Side-chain swaps in a minibinder against a HicB-like antitoxin

How can a binder cover oily and aromatic side chains without stranding the charged groups between them away from water? That is the problem at this site on a bacterial HicB-like antitoxin domain-containing protein, where helices, strands and a loop face two helices of a 68-residue minibinder. All structures and outcomes here are predictions from a model, untested by experiment.

Target sequence: MTNYLYPAIFTLESNGSYFVKFPDIEGCYTQGDNLHDAYEMAQDVLCLRLYDLEESKEIIPSPSSPDSIKPEHGSFVTLISADTLEYRKFNDNKAIKKTLTIPQWLNIMAEREGINFSQVLQSALKDQLGIQ

Starting binder: SKELEDVYLNFKIAKSILLKFIKKVLERLKKEGKGIDGATEEDKKHYQRRKNLFVASLEIFLKELAAQ

The predicted pose of the binder on its target:
């Protein structure tokens, strides 16, 4: 799963900046200079933290309902989305080896045509997954 | 404390992600026979986003540390 939606608590600080906390995810905090910056920082930190959990193969906490969060005076709750797939494409494009078997007749034909097996496999996987 | 541990975790992760990104860009540039001034605008944009997260995490960590 790479599309996530979590509630975040935004708190306006005395200097006009915003502190952002994700109550469902341990250690998931940020801040922004203003509301727009804080929103962008919230998306980035959520994506970063979820990516880290995915890479560590740790349990990803279930998101709370926004209704269940009672923010203190001066704070508000909003939903923040993250897509770790785009983050992975940029950060995690290290090649891995896959050992596969194909029918001998197909291998002979493909080698005669000089087909790049890796490139064909990658293209087919991207098509199957609906990504570019 | 639990609060200090939480903000320290955020700082460690943000730092690690930033360093991995820098290493990845530098390795790509080396393969292309380029120095750091060969970084693309896309590279600079993604660097800035990760740097901003690292700076924010450090500021939050230091604020919590001072409050202990």
């Amino acid at each position: 799963m790479t599309n996530y939606l979590y509630p975040a608590i935004f708190t306006l600080e005395s200097n006009g900046s915003y502190f952002v906390k994700f109550p469902d995810i341990e250690g998931c905090y940020t801040q922004g200079d203003n509301l727009h910056d804080a929103y962008e920082m919230a998306q980035d930190v959520l994506c970063l933290r979820l990516y880290d959990l995915e890479e560590s193969k740790e349990i990803i906490p279930s998101p709370s309902s926004p209704d269940s969060i009672k923010p203190e005076h001066g704070s508000f709750v909003t939903l923040i989305s993250a897509d770790t797939l785009e983050y992975r494409k940029f950060n995690d494009n290290k090649a891995i080896k896959k050992t596969l078997t194909i029918p001998q007749w197909l291998n002979i034909m493909a080698e005669r045509e000089g087909i790049n097996f890796s490139q064909v496999l990658q293209s087919a996987l991207k098509d199957q997954l609906g990504i570019q | 404390s639990k609060e200090l541990e939480d903000v320290y975790l955020n700082f460690k992760i943000a730092k690690s992600i930033l360093l991995k990104f820098i290493k990845k860009v530098l390795e790509r540039l080396k393969k292309e026979g380029k120095g750091i001034d060969g970084a693309t605008e896309e590279d600079k944009k993604h660097y800035q986003r990760r740097k901003n997260l690292f700076v924010a995490s450090l500021e939050i960590f230091l604020k919590e540390l001072a409050a202990q």

Each variant is built on the template, the best design so far, and compared with it. Swaps are always in the binder.

Variant 1. Phe21, in the binder's first helix, rests against target Phe90. What does Phe21Arg do? Result: It is predicted to weaken binding greatly. The model finds no reliable pose, but a charged side chain is probably a poor substitute for a ring at this aromatic contact.

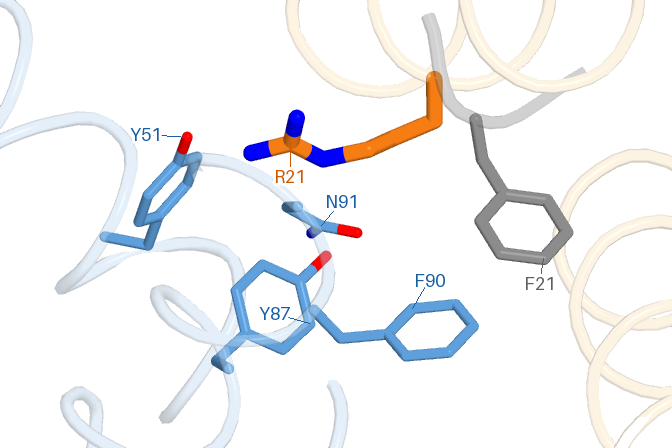
Phe21Arg laid onto the template's pose near target Tyr87 and Phe90, with the old side chain gray, the new one orange and target residues blue. Dashes in these pictures mark polar contacts in a single prediction; the text goes by what most predictions agree on, which may be fewer bonds.

Variant 2. In the second helix, Ile60 lies on target Phe19, Tyr29, Thr30 and Gln31, while binder Lys63 has no steady partner. How do Ile60Leu and Lys63His fare together? Result: The pair is predicted to be harmful, and its placement is uncertain. Isoleucine's branching may fit these strands better, though either swap could be responsible.

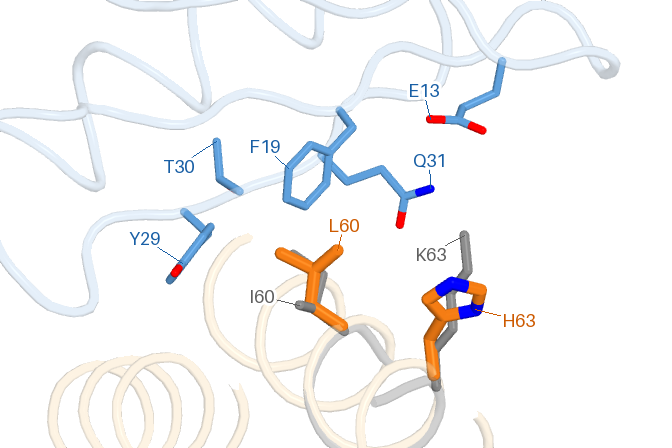
Ile60Leu and Lys63His beside target Glu13, Phe19 and Tyr29.

Variant 3. Val7Ile enlarges a first-helix residue touching target Tyr29, and Arg49His replaces a second-helix residue salt-bridged to target Asp44. What follows? Result: The variant is less likely to bind, by the model. Its contacts are unresolved, but histidine, shorter and mostly neutral, would be unlikely to keep the salt bridge.

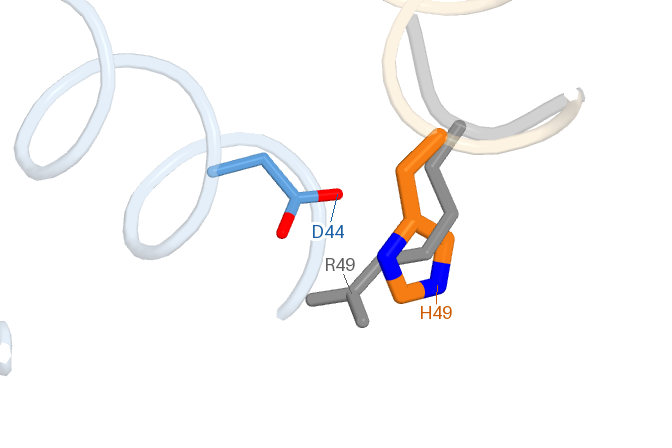
Arg49His beside target Asp44.

Variant 4. On the second helix, Leu53 packs against target Met41, Asp44, Val45 and Leu48. Binder Ala56 grazes target Thr30, Gln31 and Met41, and binder Glu59 hydrogen-bonds to target Gln31. What comes of Leu53Met, Ala56Gly and Glu59Phe? Result: Together they are predicted to be very damaging. No dependable pose emerges; glycine may loosen the helix, but the three effects cannot be separated.

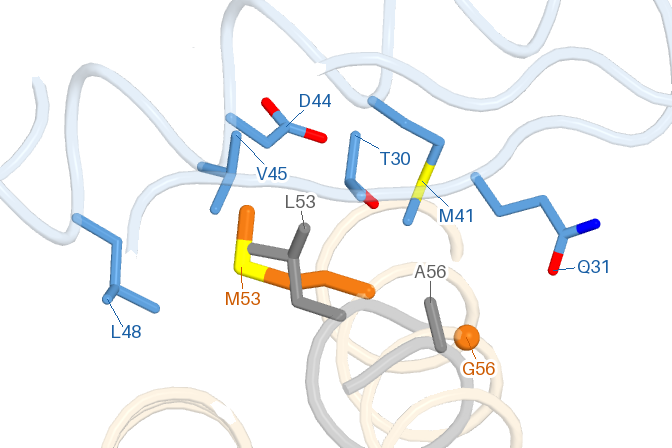
Leu53Met and Ala56Gly near target Gln31, Met41, Val45 and Leu48.

Variant 5. First-helix Leu9 leans on target loop residue Glu26, and binder Arg49 pairs with target Asp44. What about Leu9Phe with Arg49Val? Result: Predicted binding is much weaker, with no settled arrangement. Valine cannot form a salt bridge, and a rigid ring may fit the loop poorly.

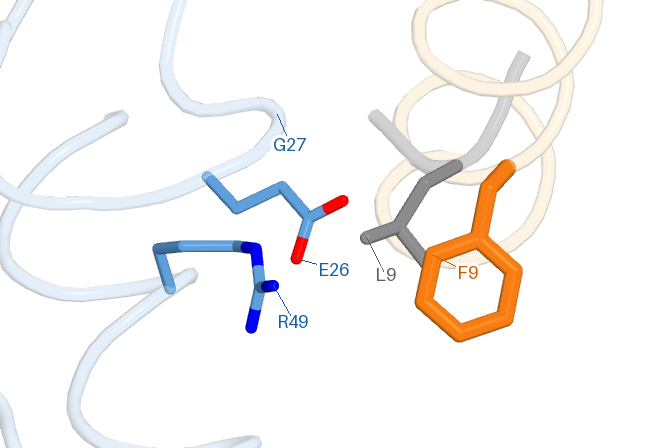
Leu9Phe laid onto the template's pose near target Glu26 and Gly27.

Variant 6. Along the first helix, Asn10 hydrogen-bonds to the backbone of target Tyr29, and Ile13 touches target Leu48, Arg49 and Asp52. Binder Lys24 meets target Phe90 and Asn91, bonding to the former's backbone. How do Asn10Leu, Ile13Asn and Lys24Leu compare? Result: They are predicted to weaken binding. The new contacts are unknown, though leucine side chains cannot make either hydrogen bond and asparagine offers less nonpolar surface.

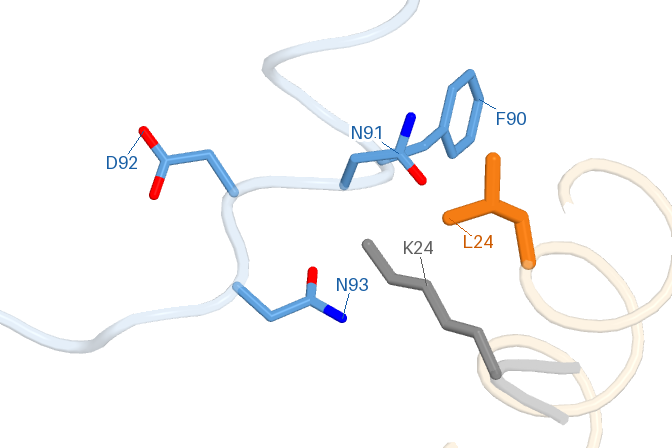
Lys24Leu beside target Phe90 and Asn91.

Variant 7. Ile13Asp alone changes the residue lying against target Leu48, Arg49 and Asp52. How does an acid do here? Result: It is predicted to be highly damaging. The model cannot place this variant securely; burying a charge near target Asp52 may cost more than pairing with target Arg49 could repay.

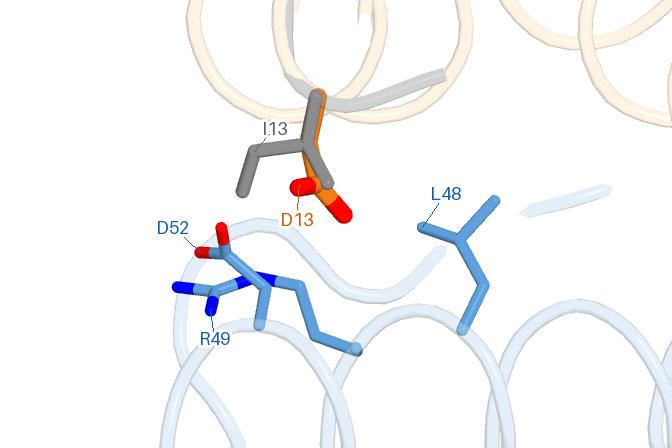
Ile13Asp laid onto the template's pose near target Leu48, Arg49 and Asp52.

Variant 8. Binder Asp6 touches target Tyr29 and sits near the like charge of target Glu26. Binder Asn10 bonds to that tyrosine's backbone, and Ile60 covers the strands around it. What do Asp6Ser, Asn10Tyr and Ile60Thr do? Result: By the model, binding becomes far less likely. With no trustworthy pose, one guess is that losses in hydrogen bonding and nonpolar packing outweigh any relief from repulsion.

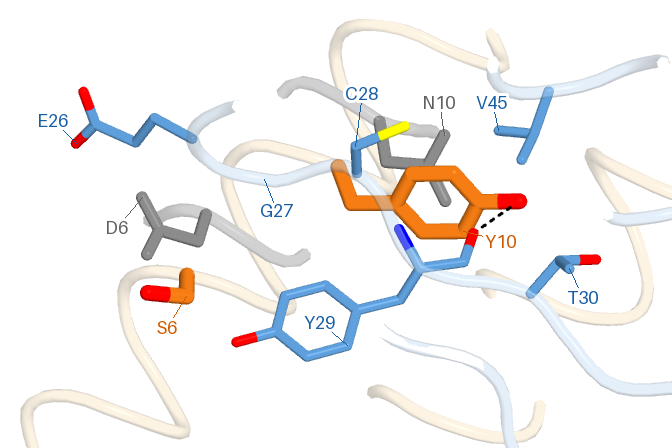
Asn10Tyr and Asp6Ser near target Glu26, Gly27 and Tyr29.

Variant 9. Leu9 meets target Glu26, and Ile13 meets target Leu48, Arg49 and Asp52. What is the effect of Leu9Tyr with Ile13Met? Result: The combination is predicted to be harmful. Its geometry remains unclear, but compact, branched side chains may suit this stretch better than longer ones.

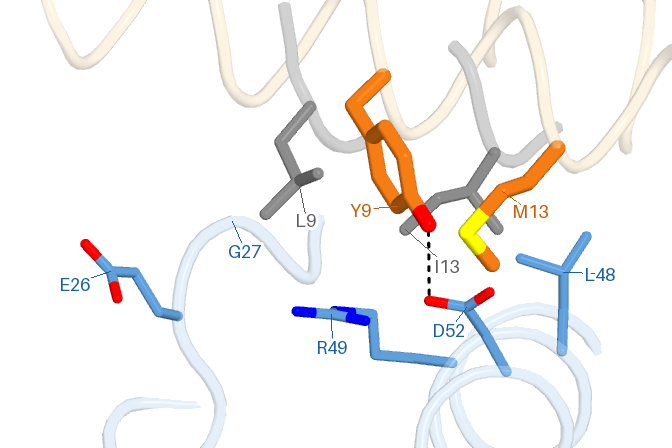
Ile13Met and Leu9Tyr near target Glu26, Arg49 and Asp52.

Variant 10. Val7 touches target Tyr29, second-helix His46 touches target Phe90, and Leu53 lies on target Met41, Asp44, Val45 and Leu48. What comes of Val7Ala, His46Gln and Leu53Trp? Result: They are predicted to strengthen binding greatly, and this becomes the template. The pose shifts, with Trp53 packing against target Val45, Leu48 and Arg49 and hydrogen-bonding to the backbone of target Tyr29. Ala7 has no steady contact, while Gln46 stays on target Phe90. Binder Leu9 and Ile13 reach target Gly27, Ile13 leaves target Leu48 and Asp52, and binder Asp6 escapes the charge of target Glu26. Tryptophan plausibly helps by combining a broad nonpolar face with a hydrogen-bond donor, although no variant isolates it.

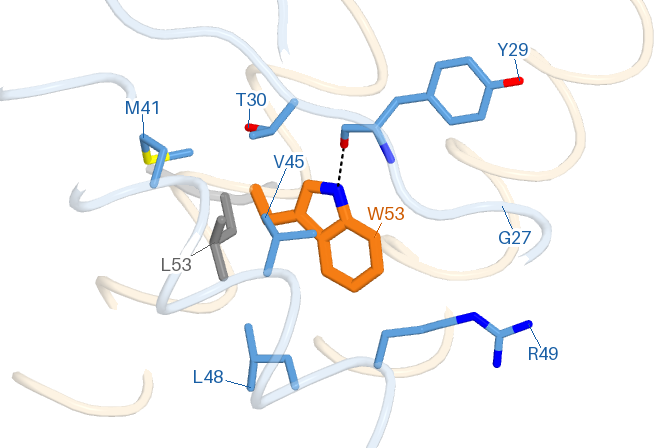
Leu53Trp among target Tyr29, Val45, Leu48 and Arg49.

Variant 11. Leu9 now rests on target Glu26 and Gly27. What does Leu9Lys do? Result: It is predicted to weaken binding sharply. Lysine forms a salt bridge with target Glu26 but loses the contact with Gly27. An exposed ion pair seems a poor trade for leucine's fit against the loop.

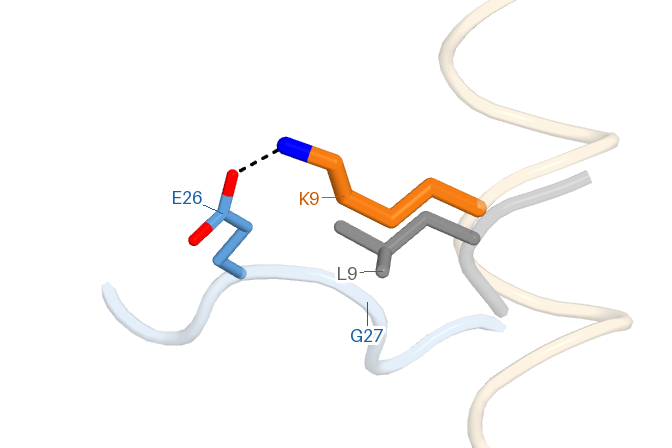
Leu9Lys beside target Glu26 and Gly27.

Variant 12. Gln46 touches target Phe90, and Glu59 hydrogen-bonds to target Gln31. How do Gln46His and Glu59Lys fare? Result: The pair is predicted to be advantageous and is carried forward. The restored His46 contacts target Tyr87 and Phe90, whereas Lys59 only brushes target Gln31. Binder Phe21 regains target Phe90, and binder Lys45 pairs with target Glu86. In exchange, binder Glu42 nears that same acid, and binder Arg49 loses its salt bridge to target Asp44. Better packing on the aromatic patch may explain the gain, but either swap could contribute.

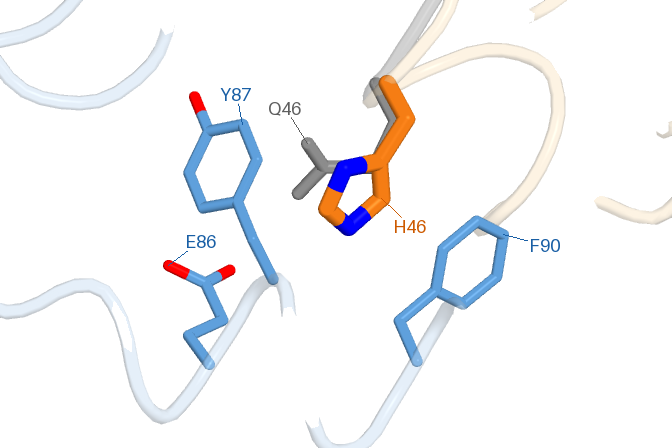
Gln46His near target Glu86, Tyr87 and Phe90.

Variant 13. Asn10 nestles against target Gly27 and Tyr29, keeping its backbone bond. Binder Arg49 touches target Asp44, pairs with Glu86 and hydrogen-bonds to Tyr87. What follows from Asn10Phe and Arg49Lys? Result: This variant is far less likely to bind, by the model, which offers no firm pose. Phenylalanine cannot replace the amide's hydrogen bond, and lysine may not span arginine's several partners.

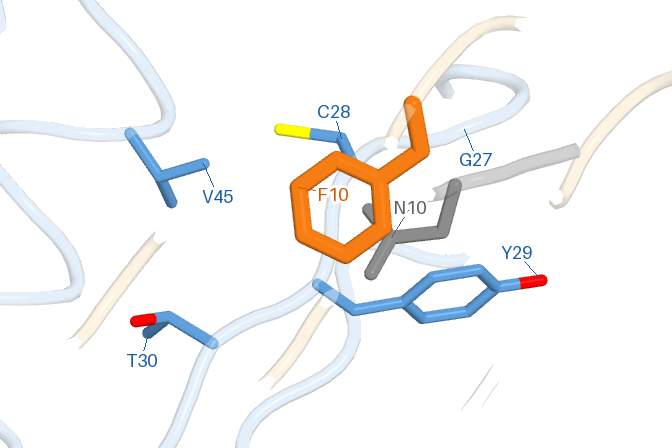
Asn10Phe near target Gly27, Cys28 and Tyr29.

Variant 14. Ile13 contacts target Gly27 and Arg49. On the second helix, Glu42 touches target Phe90 close to target Glu86, the salt-bridge partner of binder Lys45. What about Ile13Ser, Glu42Leu and Lys45Ile? Result: The set is predicted to be severely harmful. No contacts can be assigned, but losing nonpolar bulk and an ion pair may outweigh removing a repulsion.

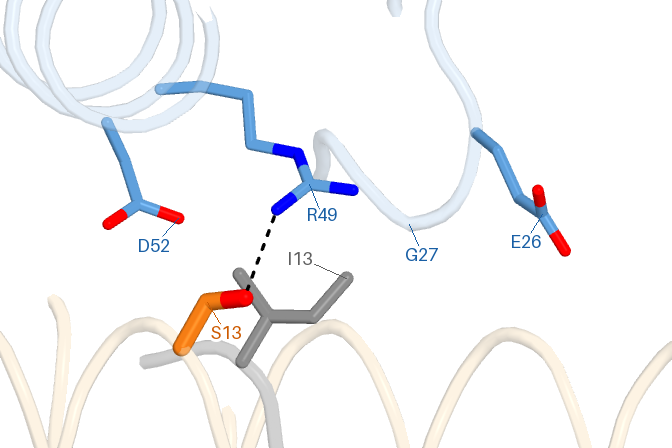
Ile13Ser near target Gly27, Arg49 and Asp52.

Variant 15. In the second helix, Gln48 has no steady partner and Asn52 rests on target Met41. What do Gln48Lys and Asn52Ser do? Result: They are predicted to weaken binding greatly. Lys48 forms salt bridges with target Asp33 and Asp37, while Ser52 keeps target Met41 and bonds to the backbone of target Gln31. However, the pose shifts, separating binder Asp6 from target Tyr29 and binder Leu9 from target Glu26. The new polar contacts may draw the binder out of a better fit.

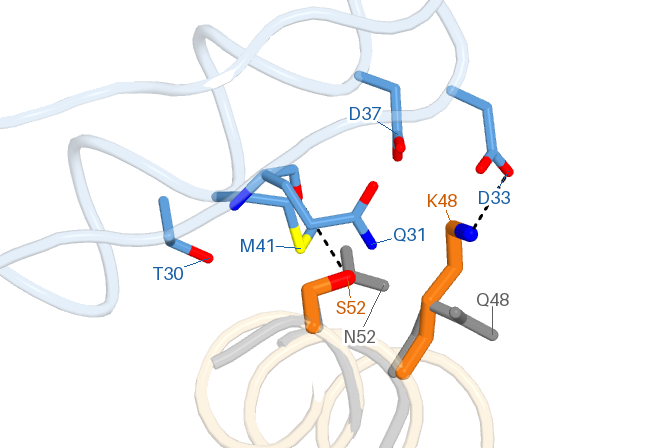
Asn52Ser and Gln48Lys near target Gln31, Asp33, Asp37 and Met41, with the old binder laid onto the new pose.

Variant 16. First-helix Ile17 sits against target Leu48 and Asp52. How does Ile17Tyr compare? Result: The swap is predicted to be very damaging. The model settles on no clear pose; perhaps the ring is too bulky for the space beside the target helix.

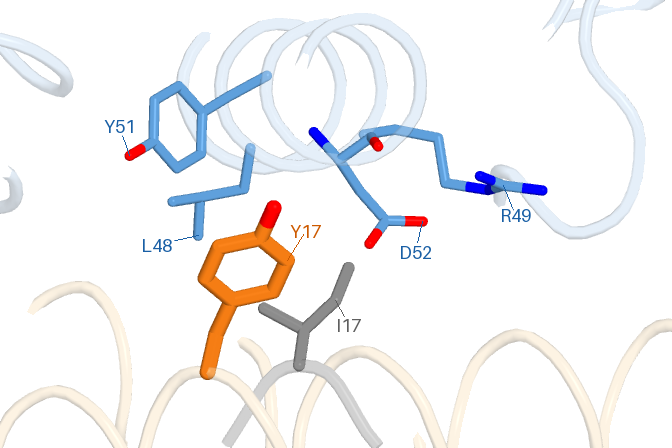
Ile17Tyr near target Leu48, Tyr51 and Asp52.

Variant 17. Glu64, near the end of the second helix, has no lasting contact with the target. What does Glu64Phe do? Result: It is predicted to be helpful and joins the template. Phe64 packs against target Phe19, probably extending the nonpolar contact that binder Ile60 makes with the strands.

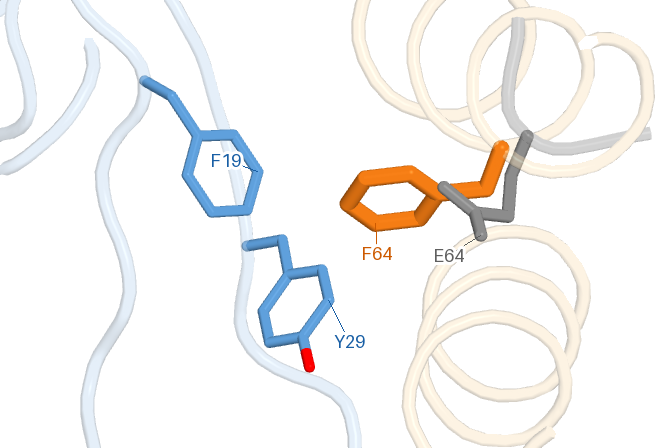
Glu64Phe beside target Phe19 and Tyr29.

The best design is variant 17, which by the model is far more likely to bind than the start. It carries Val7Ala, Leu53Trp, Glu59Lys and Glu64Phe, with His46 restored.

Final binder: SKELEDAYLNFKIAKSILLKFIKKVLERLKKEGKGIDGATEEDKKHYQRRKNWFVASLKIFLKFLAAQ

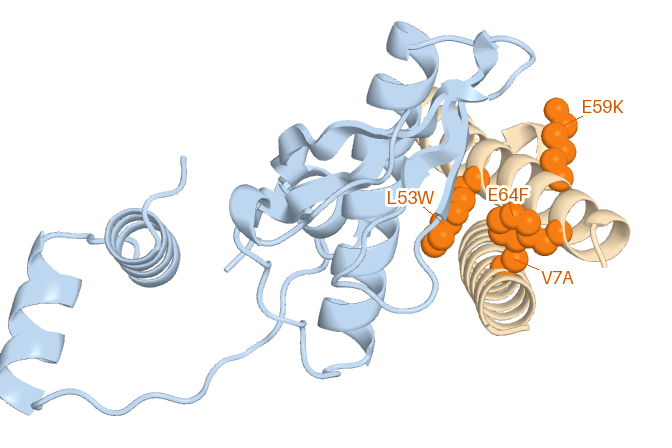
The final complex, with the target pale blue, the binder pale orange and side chains that differ from the start as orange spheres.

What does this target want from a binder? The predictions favor a central Trp53, reaching both the target's helix and the backbone of its Tyr29, though that swap arrives with others. They favor binder Ile60 and Phe64 over target Phe19, and the rings of binder Phe21 and His46 at target Phe90. Along the first helix they prefer branched, nonpolar Leu9, Ile13 and Ile17. Binder Asn10 supplies a backbone hydrogen bond, and binder Lys45 and Arg49 offer positive charge to target Glu86, although the evidence for these three comes only from combined swaps.

The predictions argue against positive charge at binder positions 9 and 21, an acid at 13 and a bulky ring at 17. They also suggest that an added salt bridge can be a poor bargain here when existing packing is lost with it.